# Mutating an antibody against a NIL domain protein

The target is a NIL domain-containing protein from Chloroflexota, possibly a single domain of the full protein.

Target sequence: MEQTIQRRVKLIYPPSLIDEPLLYRLIQRFGLMVNIRRAHVEATEAWLVVDLEGPSERVEEGLAWMQKQGVLVEMVEQ

The site spans helical stretches around target R25 and from E60 to Q69, together with neighbouring strands and loops. The binder is an antibody Fv, numbered sequentially along each chain.

Starting design: VH: QVQLVQSGAEVKKPGASVKVSCKASGYTFGNDAIHWVRQAPGQGLEWMGRIFLLVGFTKYAPRLQDRVTMTRDTSTSTVYMELSSLRSEDTAVYYCAREEFWLNKDYWGQGTTVTVSS VL: DVVMTQSPLSLPVTLGQPASISCKSSQSLDEGDLDTELHWFQQRPGQSPRRLIYKVSHRDSGVPDRFSGSGSGTDFTLKISRVEAEDVGVYYCMQDDKDRATFGQGTRLEIK

Folding the sequences together gives this model.
């Protein structure tokens, strides 16, 4: 039984992905709870700071999936 | 500038384990994954598994899932692949390959020959 | 598991002529709105592999524009518009769409 964890990350979008509903897909595919802490979203520049909560393997899988899409992921200390 | 340098050739007996290292230089682990791919003599490429370096998330080929382990040491920028219960069919060149997601770059190590013989 | 089947397995080609390599998957690689994770690799004699094409049709940096990829669903193609001597080697497709990646069996390209 995996324990529930929380990770704070910064998600930096390449311009080609700004219009893609990646947070929606992340939630649907991995069953994560997402809390947006900070956001900067412009037509050609976007980044989010979010808290992801769920089973540890699901959080890690979701972050790996985001990276695979081309999102730059940085861990943020709380 | 980015290089993947693998550990040297190994000769092993059936039933033993082997641990191959892959040291990355010229960058810090982050937005990338390391694949392990092997190639038996005269054969094609076989994907063994992948580790995402930021979070340590792994997936392995089903054929090898019960015998392979991939780990990383972020302090030394090194990834390891350990294959246990070796058989003669595991004789191959083992490659590590870096897939970098932000710039869509691909890098390969030089390969490590593992020979399993009695 | 997704099985990737390449054809032909051996491809002798005259210098300067085009070449085409087929790769078929045992199940659809479509991801709806997301890019299909179908990639092509080249292994020259005595060398480590290198990626040529990622996500069906995008050339890696430094790959000549005579290489192109196309396809969707279960059917994918790598084309070389004019084969050069340095193109000798084995070409592999690889899917990385679901949980786990798989390679095709390879196509050996040789100059006849």
């Amino acid at each position: 039984m995996e324990q529930t964890i929380q990770r704070r990350v910064k998600l930096i979008y390449p311009p080609s992905l700004i219009d893609e509903p990646l947070l929606y897909r992340l939630i649907q595919r991995f069953g994560l709870m997402v809390n947006i802490r900070r956001a900067h979203v412009e037509a050609t520049e976007a980044w989010l700071v979010v808290d992801l909560e769920g089973p540890s393997e699901r959080v890690e899988e979701g972050l790996a999936w985001m990276q695979k899409q081309g999102v730059l992921v940085e861990m943020v200390e709380q | 500038q980015v290089q993947l340098v693998q550990s040297g050739a190994e000769v092993k007996k059936p039933g033993a384990s082997v641990k191959v290292s892959c040291k990355a230089s010229g960058y810090t682990f982050g937005n990338d994954a390391i694949h392990w791919v092997r190639q038996a003599p005269g054969q094609g490429l076989e994907w063994m598994g992948r580790i995402f370096l930021l979070v340590g998330f792994t997936k392995y080929a089903p054929r090898l899932q019960d015998r392979v382990t991939m780990t990383r040491d972020t302090s030394t920028s090194t990834v390891y692949m350990e294959l246990s219960s070796l058989r003669s069919e595991d004789t191959a060149v083992y490659y590590c390959a870096r897939e970098e997601f932000w710039l869509n770059k691909d890098y390969w190590g030089q390969g490590t020959t593992v020979t399993v013989s009695s | 598991d997704v099985v990737m089947t390449q054809s032909p397995l051996s491809l002798p080609v005259t210098l300067g002529q085009p070449a085409s390599i087929s790769c078929k998957s045992s199940q659809s690689l479509d991801e709806g709105d997301l890019d299909t994770e179908l990639h092509w690799f080249q292994q020259r004699p005595g060398q480590s592999p290198r990626r040529l094409i990622y996500k069906v049709s995008h050339r890696d940096s430094g790959v000549p524009d005579r290489f192109s990829g196309s396809g969707s669903g279960t059917d994918f193609t790598l084309k070389i518009s004019r084969v050069e001597a340095e193109d000798v080697g084995v070409y592999y497709c690889m899917q990385d769409d679901k949980d786990r990646a798989t390679f095709g069996q390879g196509t050996r390209l040789e100059i006849k």

Every structure and outcome here is computed from models of the interface, and none is measured. Each step mutates the reference, meaning the best design so far, and its mutations carry forward only if the variant becomes the new reference.

## Step 1: light-chain D33Y + K98D

Q: Light-chain D33 forms a salt bridge with target R25, while light-chain K98 has no steady contact. With D33Y + K98D, is predicted binding tightened or loosened?

A: Tightened, by the look of it, and this becomes the reference. Light-chain Y33 rests against target R25. Light-chain D98 forms salt bridges with target R29 and K68 and a hydrogen bond with W65. An acid probably suits these basic neighbours better than lysine, though either mutation could contribute.

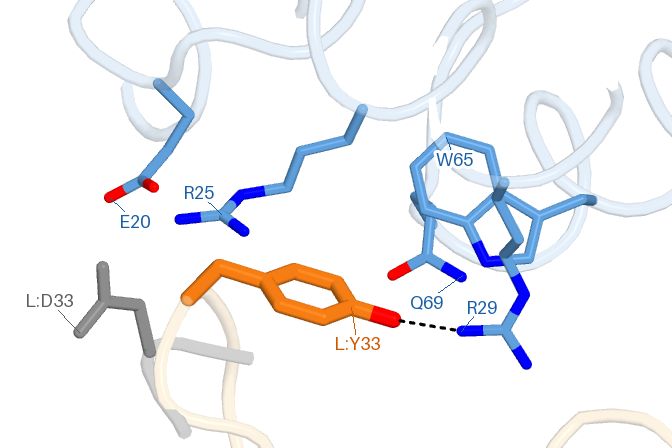
Light-chain D33Y near target R25 and R29, with the old side chain gray, the new one orange and target residues blue. In every panel, a dashed line is a polar contact in that particular model; the discussion ignores those that don't recur across predictions.

## Step 2: heavy-chain F52M + F57I + K59L, light-chain L34W

Q: Heavy-chain F52 lies against target A64 and K68, and heavy-chain F57 against target E60, E61 and A64. Heavy-chain K59 and light-chain L34 only graze the target. If the F52M + F57I + K59L + L34W variant were made, would it lose grip?

A: Yes, its predicted grip would loosen greatly, so the reference stays. The model finds no reliable placement for the antibody, leaving no contacts to explain the loss.

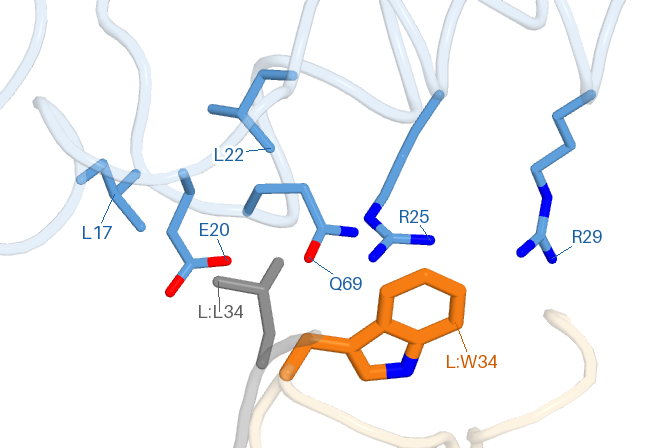
Light-chain L34W, laid onto the reference pose, near target E20, L22 and R25.

## Step 3: heavy-chain F101Y + W102Y, light-chain R100S

Q: Heavy-chain F101 touches target Q67 and K68, and heavy-chain W102 covers target I12, Y13, P14 and L72. Light-chain R100 has no lasting contact. Is the interaction likely to be reinforced by F101Y + W102Y + R100S?

A: Yes, it is predicted to be reinforced, and this becomes the reference. Heavy-chain Y101 keeps the same partners, heavy-chain Y102 retains target P14 and L72, and light-chain S100 stays unengaged. Elsewhere, heavy-chain R50 settles against target K68, and heavy-chain K59 forms a salt bridge with target E61. The gain may reflect better overall seating.

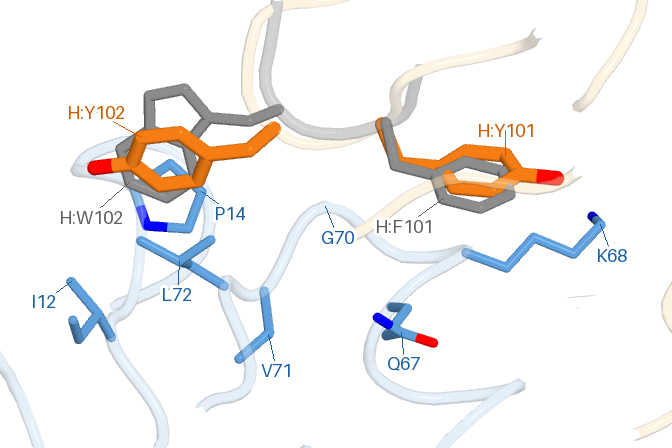
Heavy-chain F101Y + W102Y near target P14, Q67, K68 and L72.

## Step 4: heavy-chain F52M + Y101Q, light-chain D96Y + D98R

Q: Heavy-chain F52 and Y101 both touch target K68, which light-chain D96 holds by a salt bridge and a backbone hydrogen bond. Light-chain D98 bonds with target R29 and W65. With F52M + Y101Q + D96Y + D98R, is binding tightened or loosened?

A: Greatly loosened, the prediction suggests, and the reference stands. No dependable complex emerges. Removing acids and adding arginine beside basic target residues plausibly hurts, but so might losing the heavy-chain rings.

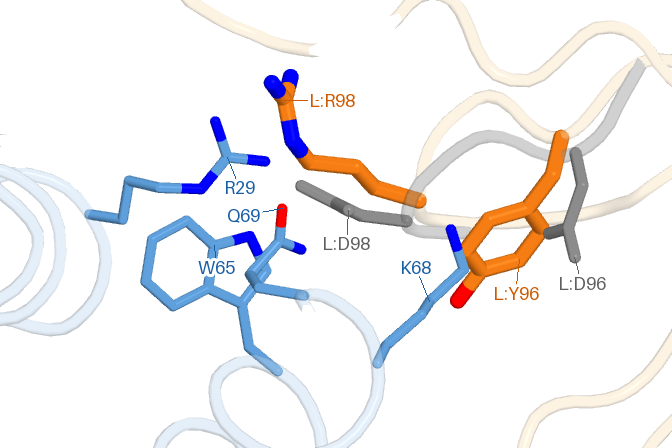
Light-chain D96Y + D98R, laid onto the reference pose, near target R29, W65 and K68.

## Step 5: heavy-chain V55A + F57L, light-chain D96N

Q: Heavy-chain V55 touches target E60 and L63, heavy-chain F57 covers target E60, E61 and A64, and light-chain D96 pairs with target K68. Is the interaction likely to be reinforced by V55A + F57L + D96N?

A: No, it is predicted to be badly undermined, and the variant is dropped. Heavy-chain A55 only brushes target E60, and heavy-chain L57 loses target A64. Target K68 scarcely meets light-chain N96 and also loses its salt bridge to light-chain E37. Thinner packing and lost charge pairing may both matter.

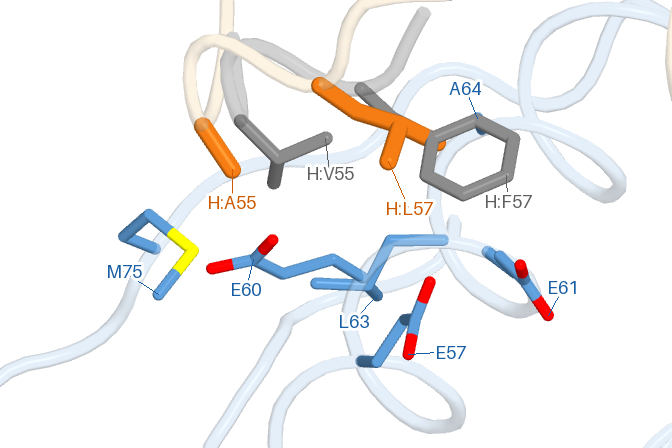
Heavy-chain V55A + F57L near target E60, E61, L63 and A64.

## Step 6: heavy-chain F57Y + Y101Q, light-chain Y33F + L34Y

Q: Heavy-chain F57 sits on target E60, E61 and A64, and heavy-chain Y101 on target Q67 and K68. Light-chain Y33 and L34 touch target R25. Would the F57Y + Y101Q + Y33F + L34Y variant lose grip?

A: Yes, its modelled grip would loosen sharply, so the reference holds. The binding geometry is too uncertain to reveal why. Y101Q also appears in step 4, making it a suspect, though neither step isolates it.

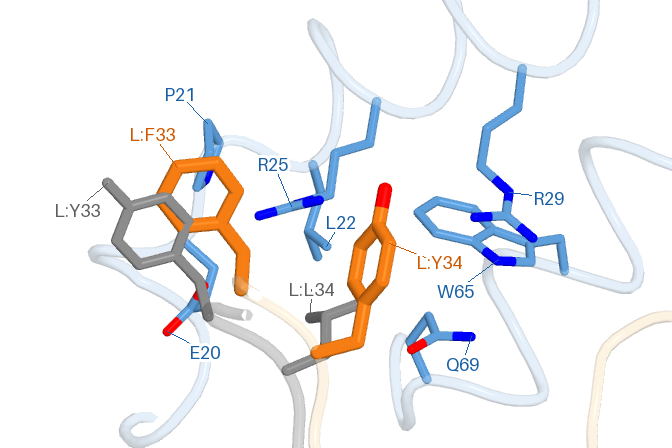
Light-chain Y33F + L34Y, laid onto the reference pose, near target P21, L22 and R25.

## Step 7: heavy-chain Y102L, light-chain D96W + D98Y

Q: Heavy-chain Y102 rests on target P14 and L72, while light-chain D96 and D98 pair with target K68 and R29, respectively. With Y102L + D96W + D98Y, is predicted binding tightened or loosened?

A: Much loosened, by the look of it, and nothing carries forward. The antibody cannot be placed with confidence. Bulky neutral rings probably substitute poorly for acids facing positive charges, although Y102L may share the blame.

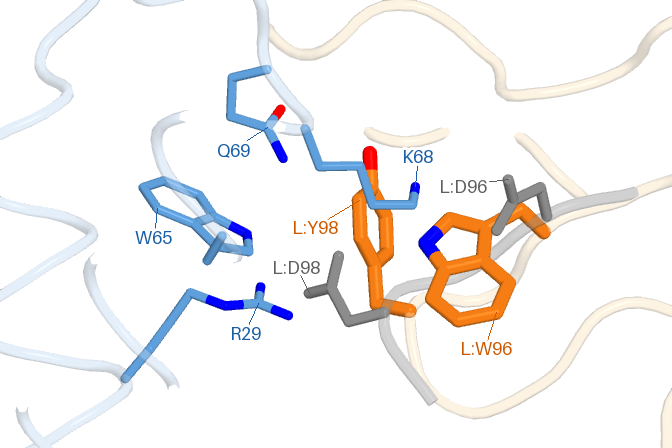
Light-chain D96W + D98Y, laid onto the reference pose, near target R29, W65 and K68.

## Step 8: heavy-chain G30L + V55T

Q: Heavy-chain G30 makes a backbone hydrogen bond to target Q67, and heavy-chain V55 touches target E60 and L63. Is the interaction likely to be reinforced by G30L + V55T?

A: No, it is likely undermined in the model, and the reference stays. Heavy-chain L30 keeps the backbone bond. Heavy-chain T55 hydrogen-bonds to target E60 but leaves L63, and some contacts with target K68 and W65 disappear elsewhere. The new polar bond may not repay the lost hydrophobic packing.

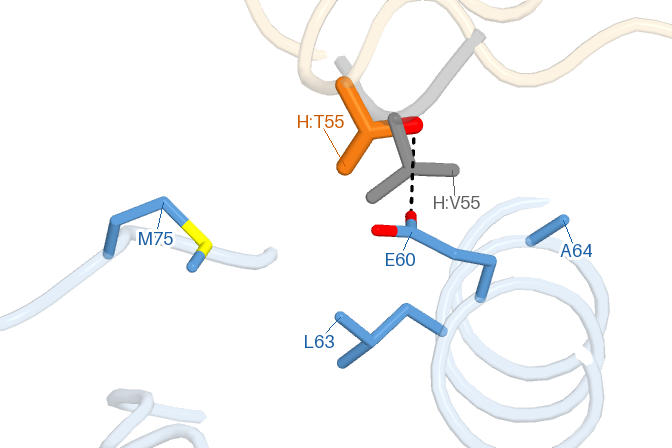
Heavy-chain V55T near target E60, L63 and A64.

## Step 9: heavy-chain L54N + V55H, light-chain L34Y

Q: Heavy-chain L54 nestles against target Q67, V73 and M75, heavy-chain V55 against target E60 and L63, and light-chain L34 against target R25. If the L54N + V55H + L34Y variant were made, would it lose grip?

A: Yes, a large loss is predicted, and the variant is set aside. No trustworthy arrangement is found. One possibility is that polar asparagine and histidine fit poorly on the hydrophobic patch of target L63, V73 and M75.

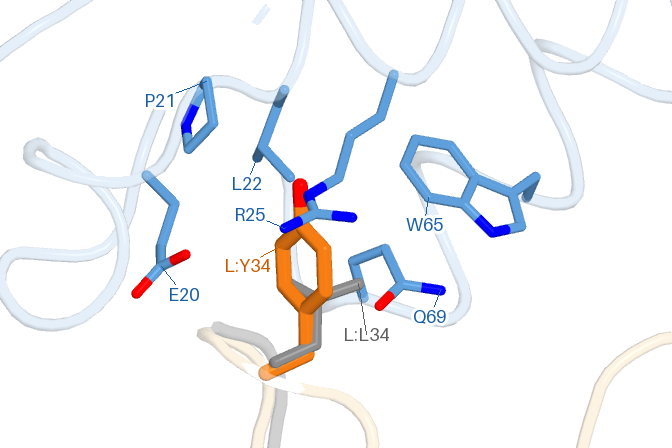
Light-chain L34Y, laid onto the reference pose, near target E20, L22 and R25.

## Step 10: heavy-chain Y102F, light-chain D97G

Q: Heavy-chain Y102 touches target P14 and L72, while light-chain D97 skims target K68. With Y102F + D97G, is predicted binding tightened or loosened?

A: Seemingly neither, so the reference remains. Both new residues keep those contacts, suggesting that the tyrosine hydroxyl is dispensable. Light-chain D96 loses its salt bridge to target K68, and light-chain D98 its hydrogen bond to target W65. Relief of repulsion between heavy-chain R50 and target K68 may compensate.

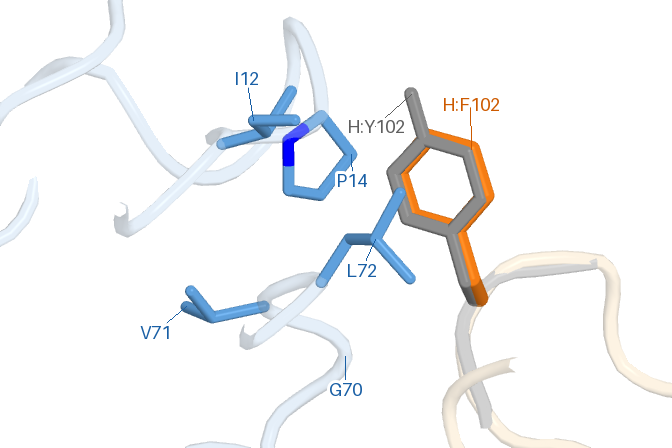
Heavy-chain Y102F near target I12, P14 and L72.

## Step 11: heavy-chain G30L + Y101L, light-chain L34Y + K55H

Q: Heavy-chain G30 bonds to target Q67, and heavy-chain Y101 touches target Q67 and K68. Light-chain L34 meets target R25, and light-chain K55 grazes target Q69. Is the interaction likely to be reinforced by G30L + Y101L + L34Y + K55H?

A: No, it is predicted to stay about as it is, and the reference is kept. Both heavy-chain leucines preserve the old contacts. Light-chain Y34 spreads across target L17, E20, L22 and R25, hydrogen-bonding to R25. However, light-chain Y33 and H55 and heavy-chain R50 and K59 lose contacts, so gains and losses may cancel.

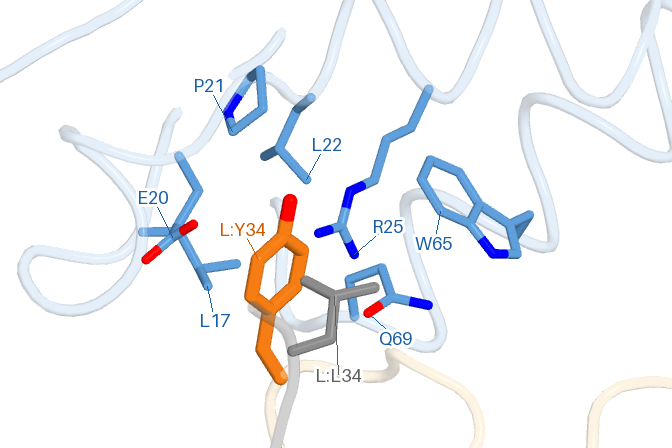
Light-chain L34Y near target L17, E20, L22 and R25.

## Step 12: heavy-chain N31V, light-chain D98I

Q: Heavy-chain N31 hydrogen-bonds to target Q67 and the V73 backbone, and touches L72. Light-chain D98 bonds with target R29 and W65. Would the N31V + D98I variant lose grip?

A: Yes, its computed grip would loosen greatly, and the reference stands. Heavy-chain V31 lies against target L63, Q67, V73 and M75, and light-chain I98 against target E61 and W65. This packing apparently cannot replace the hydrogen bonds and salt bridge, though each mutation's share is unknown.

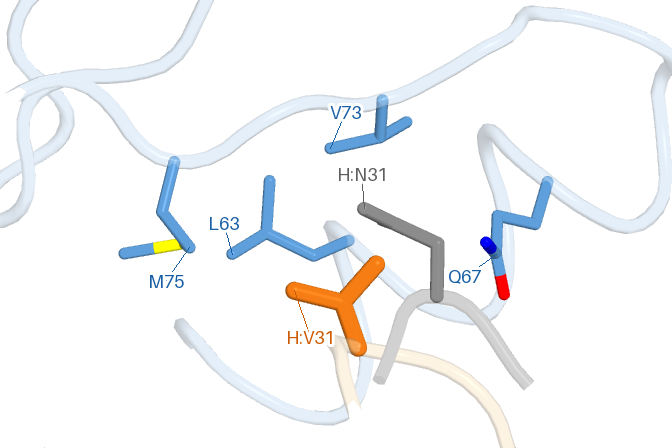
Heavy-chain N31V near target Q67, V73 and M75, with the reference laid onto the new pose.

## Step 13: heavy-chain G30N + D32N + F52I, light-chain D97N

Q: Heavy-chain G30 bonds to target Q67, which heavy-chain D32 only brushes. Heavy-chain F52 covers target A64 and K68, and light-chain D97 skims that lysine. With G30N + D32N + F52I + D97N, is binding tightened or loosened?

A: Greatly loosened, according to the prediction, so these mutations are discarded. No reliable structure is available to explain it. As in steps 2 and 4, a large loss accompanies replacement of heavy-chain F52, hinting that its ring matters.

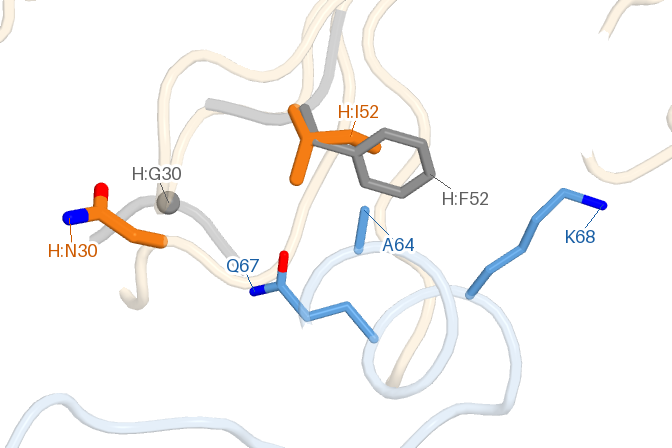
Heavy-chain G30N + F52I near target A64, Q67 and K68.

## Step 14: heavy-chain G56S + F57V, light-chain E37D + D97G

Q: Heavy-chain G56 has no steady contact, and heavy-chain F57 covers target E60, E61 and A64. Light-chain E37 forms a salt bridge with target K68, which light-chain D97 grazes. Is the interaction likely to be reinforced by G56S + F57V + E37D + D97G?

A: Yes, it is predicted to be reinforced, and this becomes the reference. Heavy-chain S56 adds a backbone hydrogen bond to target E60, the other mutated positions keep their partners, and heavy-chain V55 reaches target A64. A closer fit of this loop may outweigh the bonds lost by heavy-chain G30 and light-chain D96 and D98.

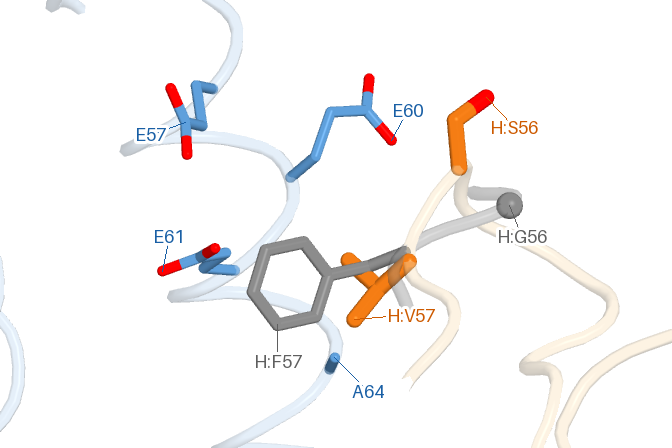
Heavy-chain G56S + F57V near target E60, E61 and A64.

## Step 15: heavy-chain K105E, light-chain H58N

Q: Neither heavy-chain K105 nor light-chain H58 consistently touches the target. If the K105E + H58N variant were made, would it lose grip?

A: No, its expected grip stays about the same, and the reference is unchanged. Neither replacement engages the target, which probably explains why even a charge reversal matters little.

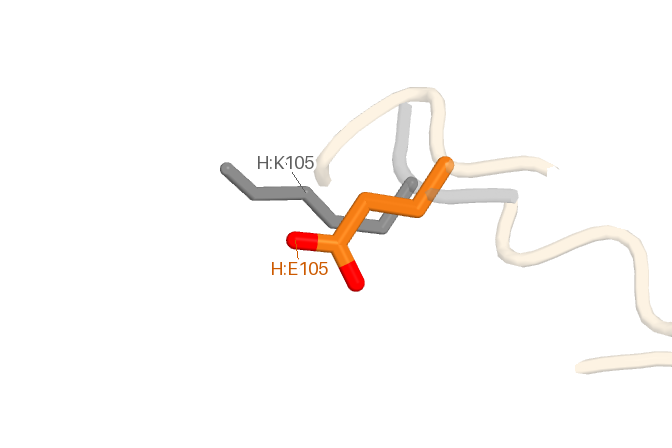
Heavy-chain K105E, with no target residue close enough to draw.

## Step 16: heavy-chain Y101F, light-chain G97T

Q: Heavy-chain Y101 lies on target Q67 and K68, while light-chain G97 scarcely reaches that lysine. With Y101F + G97T, is predicted binding tightened or loosened?

A: Seemingly neither, so the reference holds. Both positions keep their contacts, and heavy-chain G30 regains its bond to target Q67. Packing appears to matter more than the hydroxyl at heavy-chain position 101.

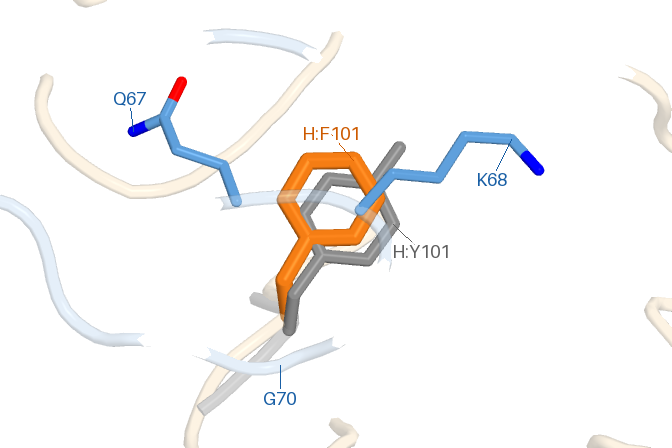
Heavy-chain Y101F near target Q67, K68 and G70.

## Step 17: heavy-chain V55T + N104H

Q: Heavy-chain V55 touches target L63 and A64, while heavy-chain N104 has no lasting contact. Is the interaction likely to be reinforced by V55T + N104H?

A: No, it is predicted to be undermined, and the reference stays. Heavy-chain T55 touches target E60 and L63 but leaves A64, and heavy-chain S56 loses its bond to target E60. Heavy-chain H104 remains unengaged, so the polar threonine is the likelier cause, echoing step 8.

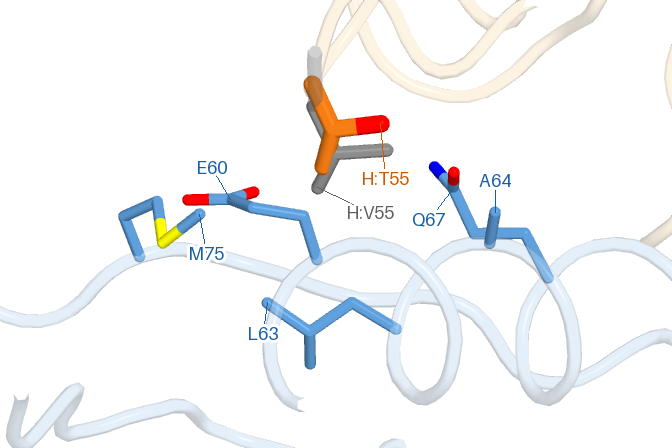
Heavy-chain V55T near target E60, L63 and A64.

## The resulting design

The best design comes from step 14 and is predicted to bind far better than the start, with a confidently modelled interface. It carries heavy-chain G56S + F57V + F101Y + W102Y and light-chain D33Y + E37D + D97G + K98D + R100S.

Final design: VH: QVQLVQSGAEVKKPGASVKVSCKASGYTFGNDAIHWVRQAPGQGLEWMGRIFLLVSVTKYAPRLQDRVTMTRDTSTSTVYMELSSLRSEDTAVYYCAREEYYLNKDYWGQGTTVTVSS VL: DVVMTQSPLSLPVTLGQPASISCKSSQSLDEGYLDTDLHWFQQRPGQSPRRLIYKVSHRDSGVPDRFSGSGSGTDFTLKISRVEAEDVGVYYCMQDGDDSATFGQGTRLEIK

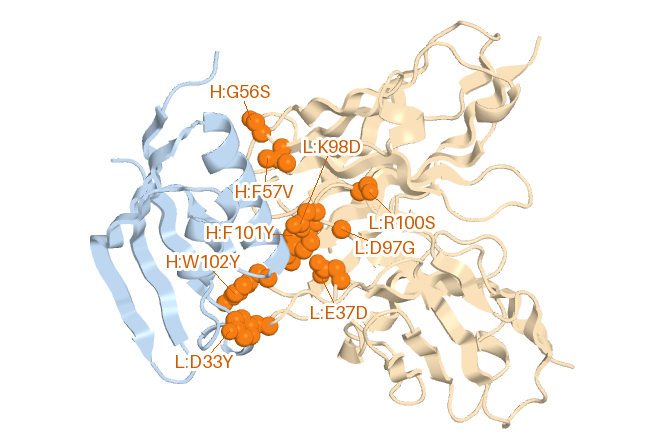
The whole final complex, with the target pale blue, the binder pale orange and side chains that differ from the start as orange spheres.

## What this target wants from a binder

The predictions favor acids facing the target's basic residues: light-chain D37 against target K68, and light-chain D98 against target R29. Light-chain D96 is also worth keeping, although it ends with only a backbone hydrogen bond to target K68. Target R25 accepts packing from light-chain Y33 and L34 without a salt bridge.

In the heavy chain, they favor an aromatic ring at 52 and hydrophobic side chains at 54 and 55, covering target L63, A64, V73 and M75. Polar contacts complete the fit, with heavy-chain N31, S56 and K59 bonding to target Q67, E60 and E61, respectively. Valine suffices at heavy-chain 57 alongside S56. Heavy-chain 101 accepts tyrosine, phenylalanine or leucine against target Q67 and K68, while heavy-chain 102 suits tyrosine or phenylalanine over target P14 and L72.

The predictions disfavor replacing heavy-chain F52 or N31, making heavy-chain 54 or 55 polar, shrinking 55, putting glutamine at heavy-chain 101, and removing the acids at light-chain 96 and 98. Because the mutations come in groups, each preference is an inference from the pattern across variants.